Student: The target is a putative pterin-4-alpha-carbinolamine dehydratase from Phycisphaerales: MSTTPIKLADAQVSARLEEHPEWSRENHALTRTFVFVDFDQAFVFMSKVAEIAKQMNHHPDWQNRYNKLTINLTTHDVDGISELDFEMMQKIDALLDC

The starting minibinder is: SEEVRMQQVEAMMAQVAELVKRPGLSEETVEGLLALAEALRLALEKLKSNPGRSARGKAEVKELRKAVYRRYNAVKEEARQQ

Where do they meet?

Tutor: The binder's first helix lies against the target's Phe34, Val35, Phe36, Val37, Phe45 and Leu96. Its third helix meets the target's stretch from Glu18 to Glu22, including Pro21. All structures here, and all verdicts on binding, are computed rather than measured.

Student: What does Gln15→Glu do in the binder's first helix?

Tutor: It comes out ahead in the prediction and becomes the parent, the design to beat. Neither side chain steadily touches the target, and the binder's Arg70 loses its salt bridge to target Glu19, so the contacts don't explain the gain.

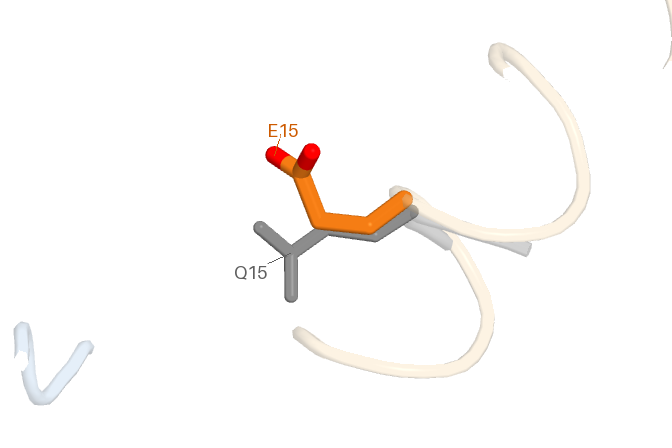
Gln15→Glu, with no target residue close enough to draw; close-ups show old side chains gray, new ones orange and target residues blue. In every panel, a dashed line is a polar contact in that particular model; some don't hold up in repeat predictions, and the text doesn't count them.

Student: And Arg65→Ser in the third helix?

Tutor: That is predicted to be advantageous, and it joins Glu15 in the parent. Serine gives up a salt bridge to target Glu22, and binder Gln8 leaves target Leu96, but the binder's Arg5 and Lys62 both gain bridges to target Asp97. Removing the long arginine may let the binder settle into better charge pairings.

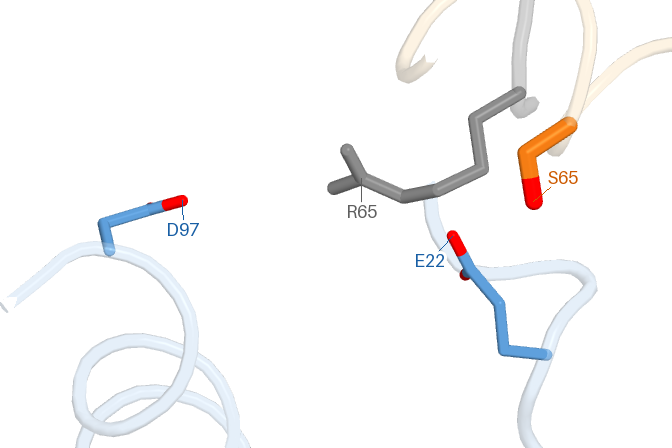
Arg65→Ser, with target Glu22 and Asp97.

Student: What about Val4→Ala in the first helix?

Tutor: It is predicted to be tolerated, with no gain, so the parent stands. Valine nestles against the target's Phe36, Phe45 and Leu96, whereas alanine only grazes Phe36 and Leu96. Binder Gln8 regains contact with Leu96, which may compensate.

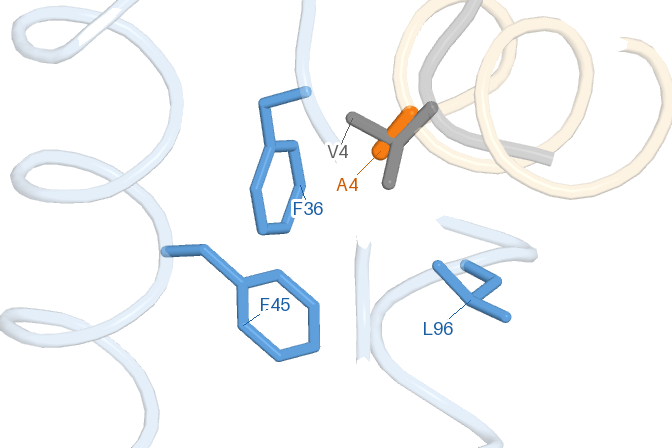
Val4→Ala, with target Phe36, Phe45 and Leu96.

Student: How does Lys66→Arg/Tyr69→Trp/Arg70→Gln fare, all in the third helix?

Tutor: This design comes out behind in the prediction. Arg66 keeps the hydrogen bond to target Glu19's backbone but leaves Pro21, while Trp69 covers the target's Pro21 and Glu22 as tyrosine does. Gln70 loses the bond to target Glu18's backbone, and binder Ser1 loses one to target Cys98. These losses may matter, but no single mutation can be blamed.

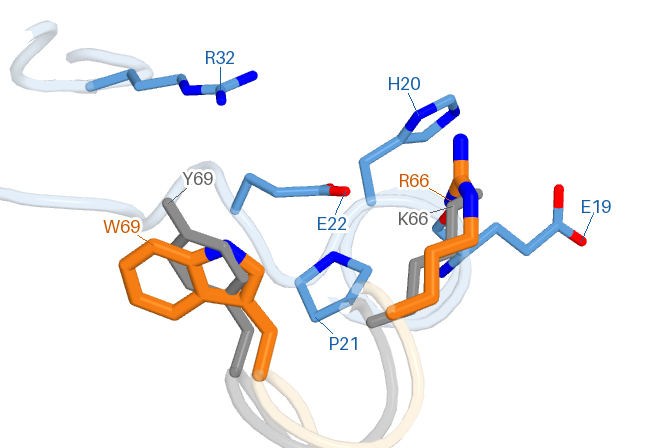
Lys66→Arg/Tyr69→Trp, with target Glu19, His20, Pro21, Glu22 and Arg32.

Student: And Gly52→Glu, in a binder loop?

Tutor: It is predicted to be harmless, and the parent keeps glycine. Neither residue has a steady partner on the target, which fits the lack of change.

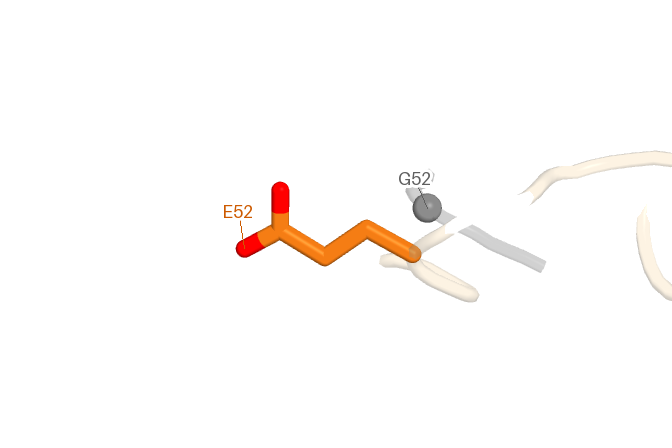
Gly52→Glu, with no target residue close enough to draw.

Student: What happens with Arg5→Asn in the first helix?

Tutor: It is predicted to be severely damaging, leaving no reliable bound arrangement. Arg5 lies against target Leu96 and pairs with Asp97. Asparagine is shorter and uncharged, so it probably supplies neither the nonpolar contact nor the salt bridge.

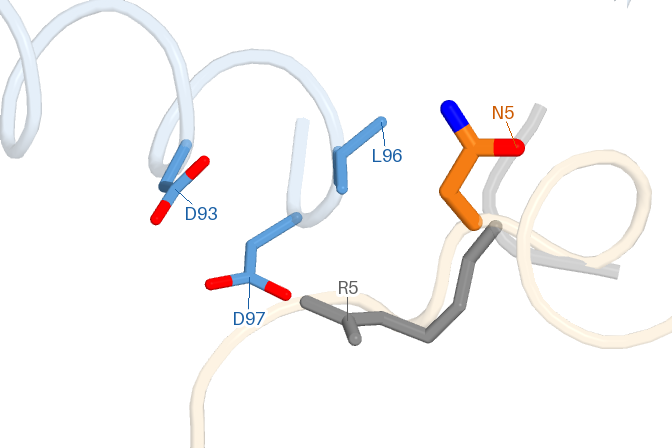
Arg5→Asn laid onto the parent's pose, with target Asp93, Leu96 and Asp97.

Student: What of Val4→Glu/Gln8→Ala/Glu18→Phe, along that same helix?

Tutor: The design falls far behind in the prediction and cannot be placed with confidence. Glu4 would push a charge into the hydrophobic patch valine occupies. Ala8 cannot reproduce glutamine's hydrogen bond to the backbone of target Val35, and offers less surface to Phe34. The binder's own Glu18 has no steady contact to lose. The first two are plausible causes, though neither is isolated.

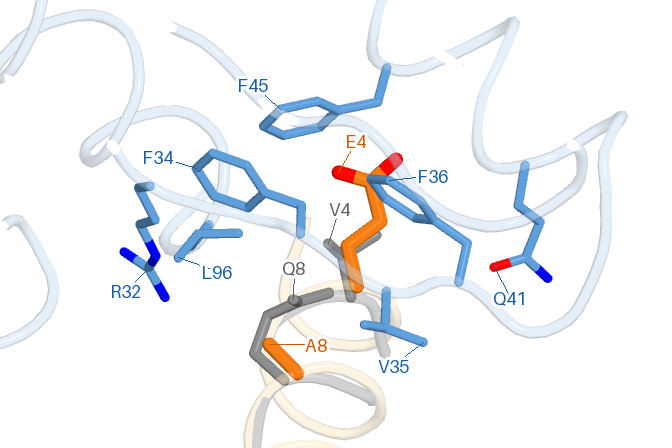
Val4→Glu/Gln8→Ala laid onto the parent's pose, with target Arg32, Phe34, Val35, Phe36, Phe45 and Leu96.

Student: And Gln7→Tyr/Gln8→Lys/Arg70→Phe?

Tutor: That is predicted to be very harmful, with no trustworthy complex emerging. In the parent, these residues hydrogen-bond to the target's backbone at Val37, Val35 and Glu18 respectively, and Gln7 also bonds to target Gln41. Exposed backbone needs well-placed polar partners, and changing all three may remove too many.

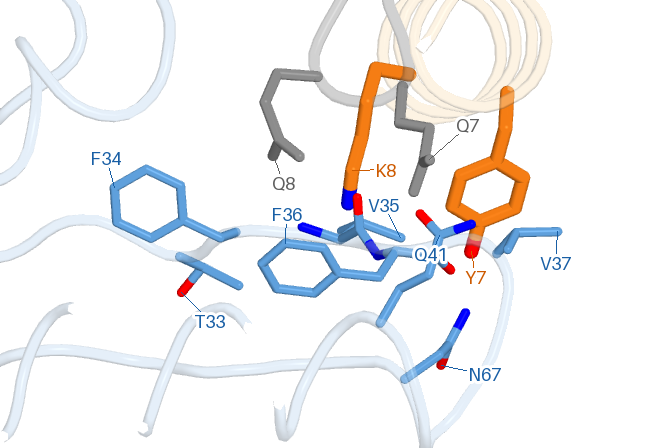
Gln7→Tyr/Gln8→Lys laid onto the parent's pose, with target Phe34, Val35, Phe36, Val37 and Gln41.

Student: What does Tyr69→Asp do?

Tutor: The prediction puts it far behind, without a dependable binding position. Tyrosine's ring rests on the target's Pro21 and Glu22. Aspartate removes that broad surface and brings a negative charge near a glutamate, and either effect could account for the loss.

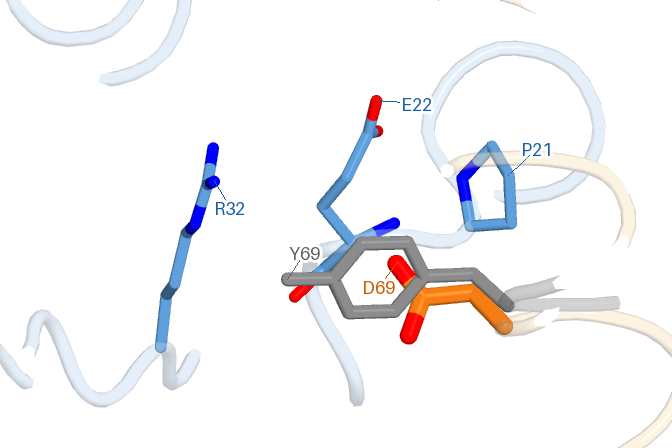
Tyr69→Asp laid onto the parent's pose, with target Pro21, Glu22 and Arg32.

Student: How about Gln7→Arg/Lys66→Arg/Gln81→Arg?

Tutor: The combination is predicted to be harmful. Arg7 still touches target Phe36 but loses the bonds to Val37 and Gln41, and binder Val4 slips off target Phe45. Arg66 retains lysine's contacts and adds a salt bridge to target Glu22, while position 81, ending the third helix, has no steady contact. The first helix's losses may outweigh that bridge.

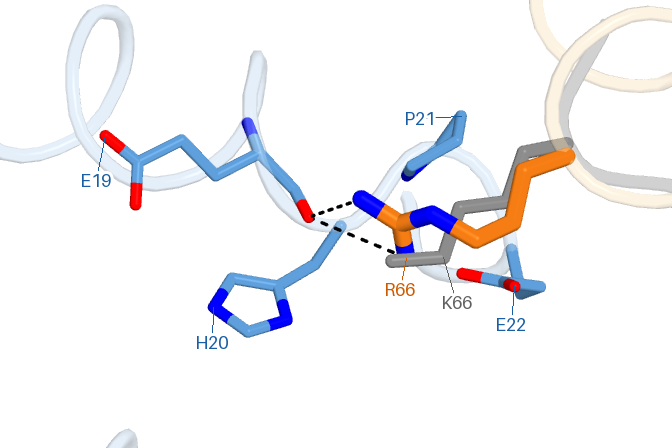
Lys66→Arg, with target Glu19, His20, Pro21 and Glu22.

Student: And Gln8→Val by itself?

Tutor: It comes out behind in the prediction. Valine only brushes the target's Phe34 and its neighbors, and its side chain cannot bond to Val35's backbone. Binder Gln7 also loses target Gln41, although Tyr69 gains a bond to target Arg32. Position 8 seems to need glutamine's reach and polar tip.

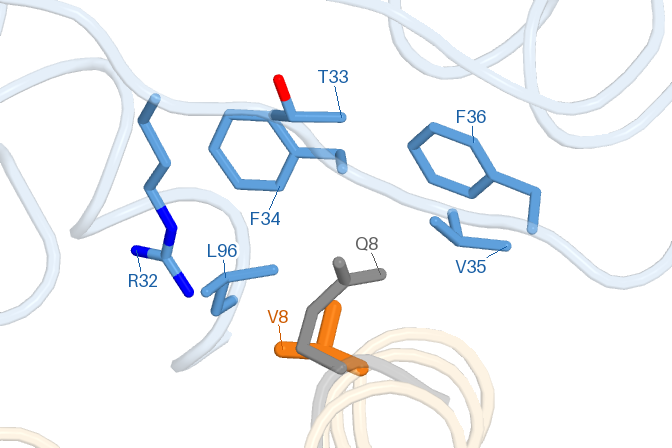
Gln8→Val, with target Arg32, Thr33, Phe34, Val35, Phe36 and Leu96.

Student: What about its neighbor, with Gln7→Met?

Tutor: This is predicted to be tolerated, though it doesn't replace the parent. Methionine gives up both hydrogen bonds but lies against the target's Phe36 and Gln41. A flexible side chain of similar size can apparently trade those bonds for close packing.

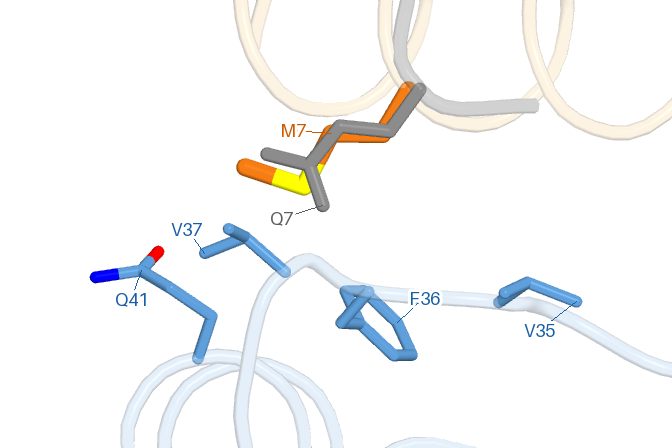
Gln7→Met, with target Val35, Phe36, Val37 and Gln41.

Student: And Ser1→Gln, at the binder's tip?

Tutor: Predicted binding is about level, so serine stays. Ser1 makes backbone-to-backbone hydrogen bonds with the target's Leu95, Leu96 and Cys98, whereas Gln1 merely skims Lys48 and Cys98. Those terminal bonds appear dispensable.

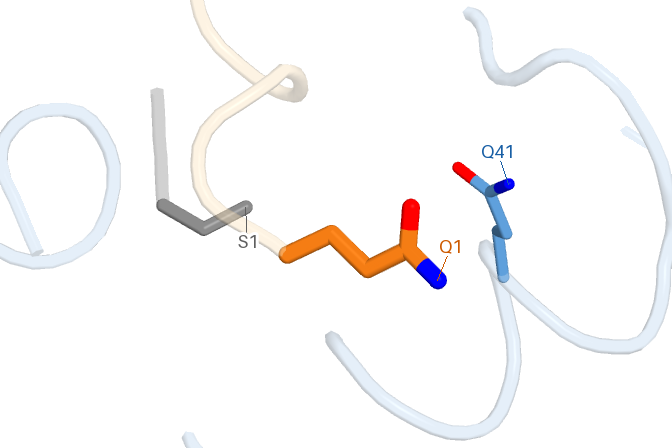
Ser1→Gln, with the old binder laid onto the new pose and target Gln41 drawn.

Student: How does Glu2→Leu/Ala11→Thr/Arg70→Asn do?

Tutor: It is predicted to be damaging. In the first helix, position 2 still hardly reaches the target, and Thr11 meets target Val35 as alanine does. Asn70 keeps target Pro21 but loses the bond to Glu18's backbone, and binder Gln7 loses both hydrogen bonds. This echoes the Gln70 design, though again other mutations share the responsibility.

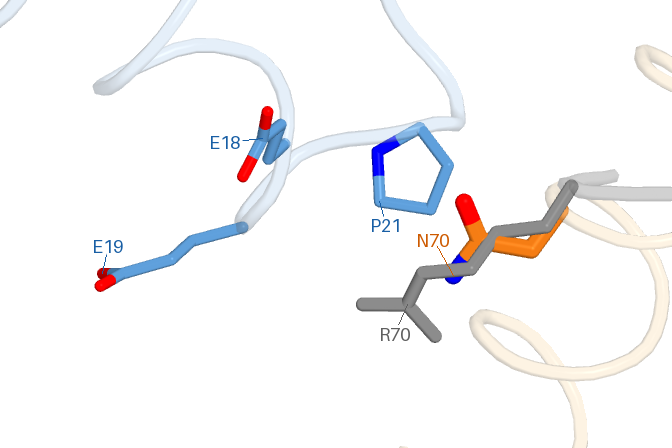
Arg70→Asn, with target Glu18, Glu19 and Pro21.

Student: What of Met12→Leu/Met13→Phe/Ala39→Glu, in the first and second helices?

Tutor: The trio is predicted to be helpful and is carried into the parent. None of these positions steadily contacts the target before or after, and binder Ser1 loses its bond to target Leu96. An effect on the binder's own fold is possible, but the contacts give no explanation and single out no mutation.

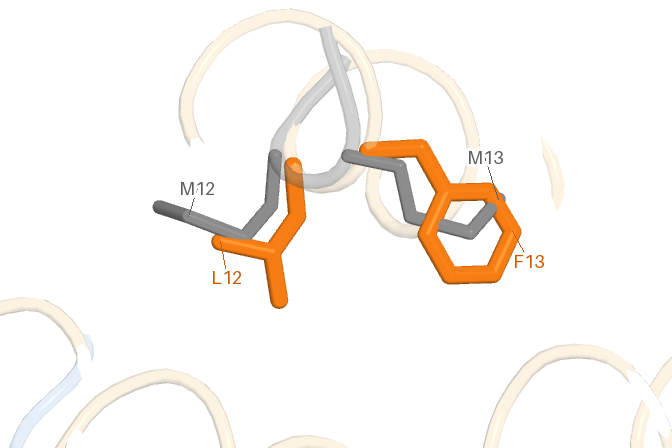
Met12→Leu/Met13→Phe, with no target residue close enough to draw.

Student: And Ser1→Ile/Gln8→Met/Tyr69→Trp?

Tutor: That design lands far behind in the prediction. Ile1 exchanges a backbone bond to target Leu95 for contact with Lys48, Leu96 and Cys98. Met8 touches the target's Phe34 and Val35 but lacks the hydrogen bond. Trp69 keeps tyrosine's partners, while binder Lys66 loses a salt bridge to target Glu22. Given the Val8 result, the missing bond at position 8 is a reasonable suspect.

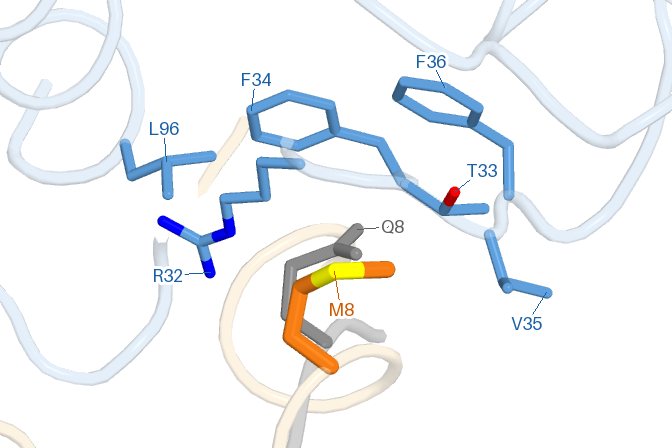
Gln8→Met, with target Arg32, Thr33, Phe34, Val35, Phe36 and Leu96.

Student: What does Tyr69→Trp do alone?

Tutor: It is predicted to be harmless, and the parent is unchanged. Tryptophan covers the target's Pro21 and Glu22, and binder Gln8 picks up target Leu96. Either aromatic ring seems to serve, suggesting that the two combinations containing Trp69 suffer from their other mutations.

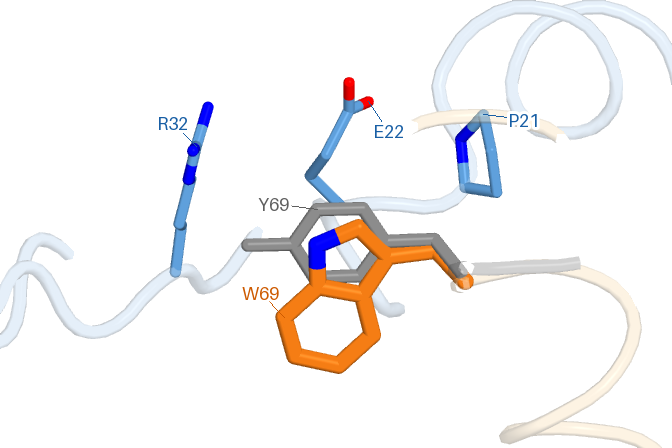
Tyr69→Trp, with target Pro21, Glu22 and Arg32.

Student: Which design is best overall?

Tutor: The one carrying Met12→Leu/Met13→Phe/Gln15→Glu/Ala39→Glu/Arg65→Ser comes out far ahead of the start in the prediction, with a confidently modelled interface: SEEVRMQQVEALFAEVAELVKRPGLSEETVEGLLALAEELRLALEKLKSNPGRSARGKAEVKELSKAVYRRYNAVKEEARQQ

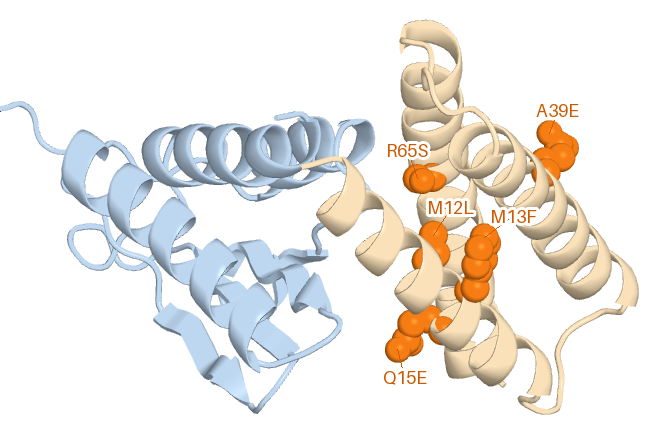
The final complex, with the target pale blue, the binder pale orange and side chains that differ from the start as orange spheres.

Student: So what does this target want from a binder?

Tutor: On the first helix, the predictions favor a long, positive Arg5 against the target's Leu96 and Asp97, and Gln8 bonding to Val35's backbone. Position 4 takes valine or alanine beside target Phe36, and position 7 takes glutamine or methionine.

On the third helix, they favor an aromatic residue at 69 over target Pro21, and serine over arginine at 65. The best design also keeps Lys62 paired with target Asp97, and Lys66, Arg70 and Asn73 bonded to the backbone of target Glu19, Glu18 and Pro21, though their individual worth is untested.

They argue against asparagine at 5, aspartate at 69 and losing glutamine at 8. Charge at 4 and replacements for Arg70 also look risky, but that evidence comes only from combinations. Positions away from the interface deserve attention too, since the predicted gains all come from residues that end up without steady target contact.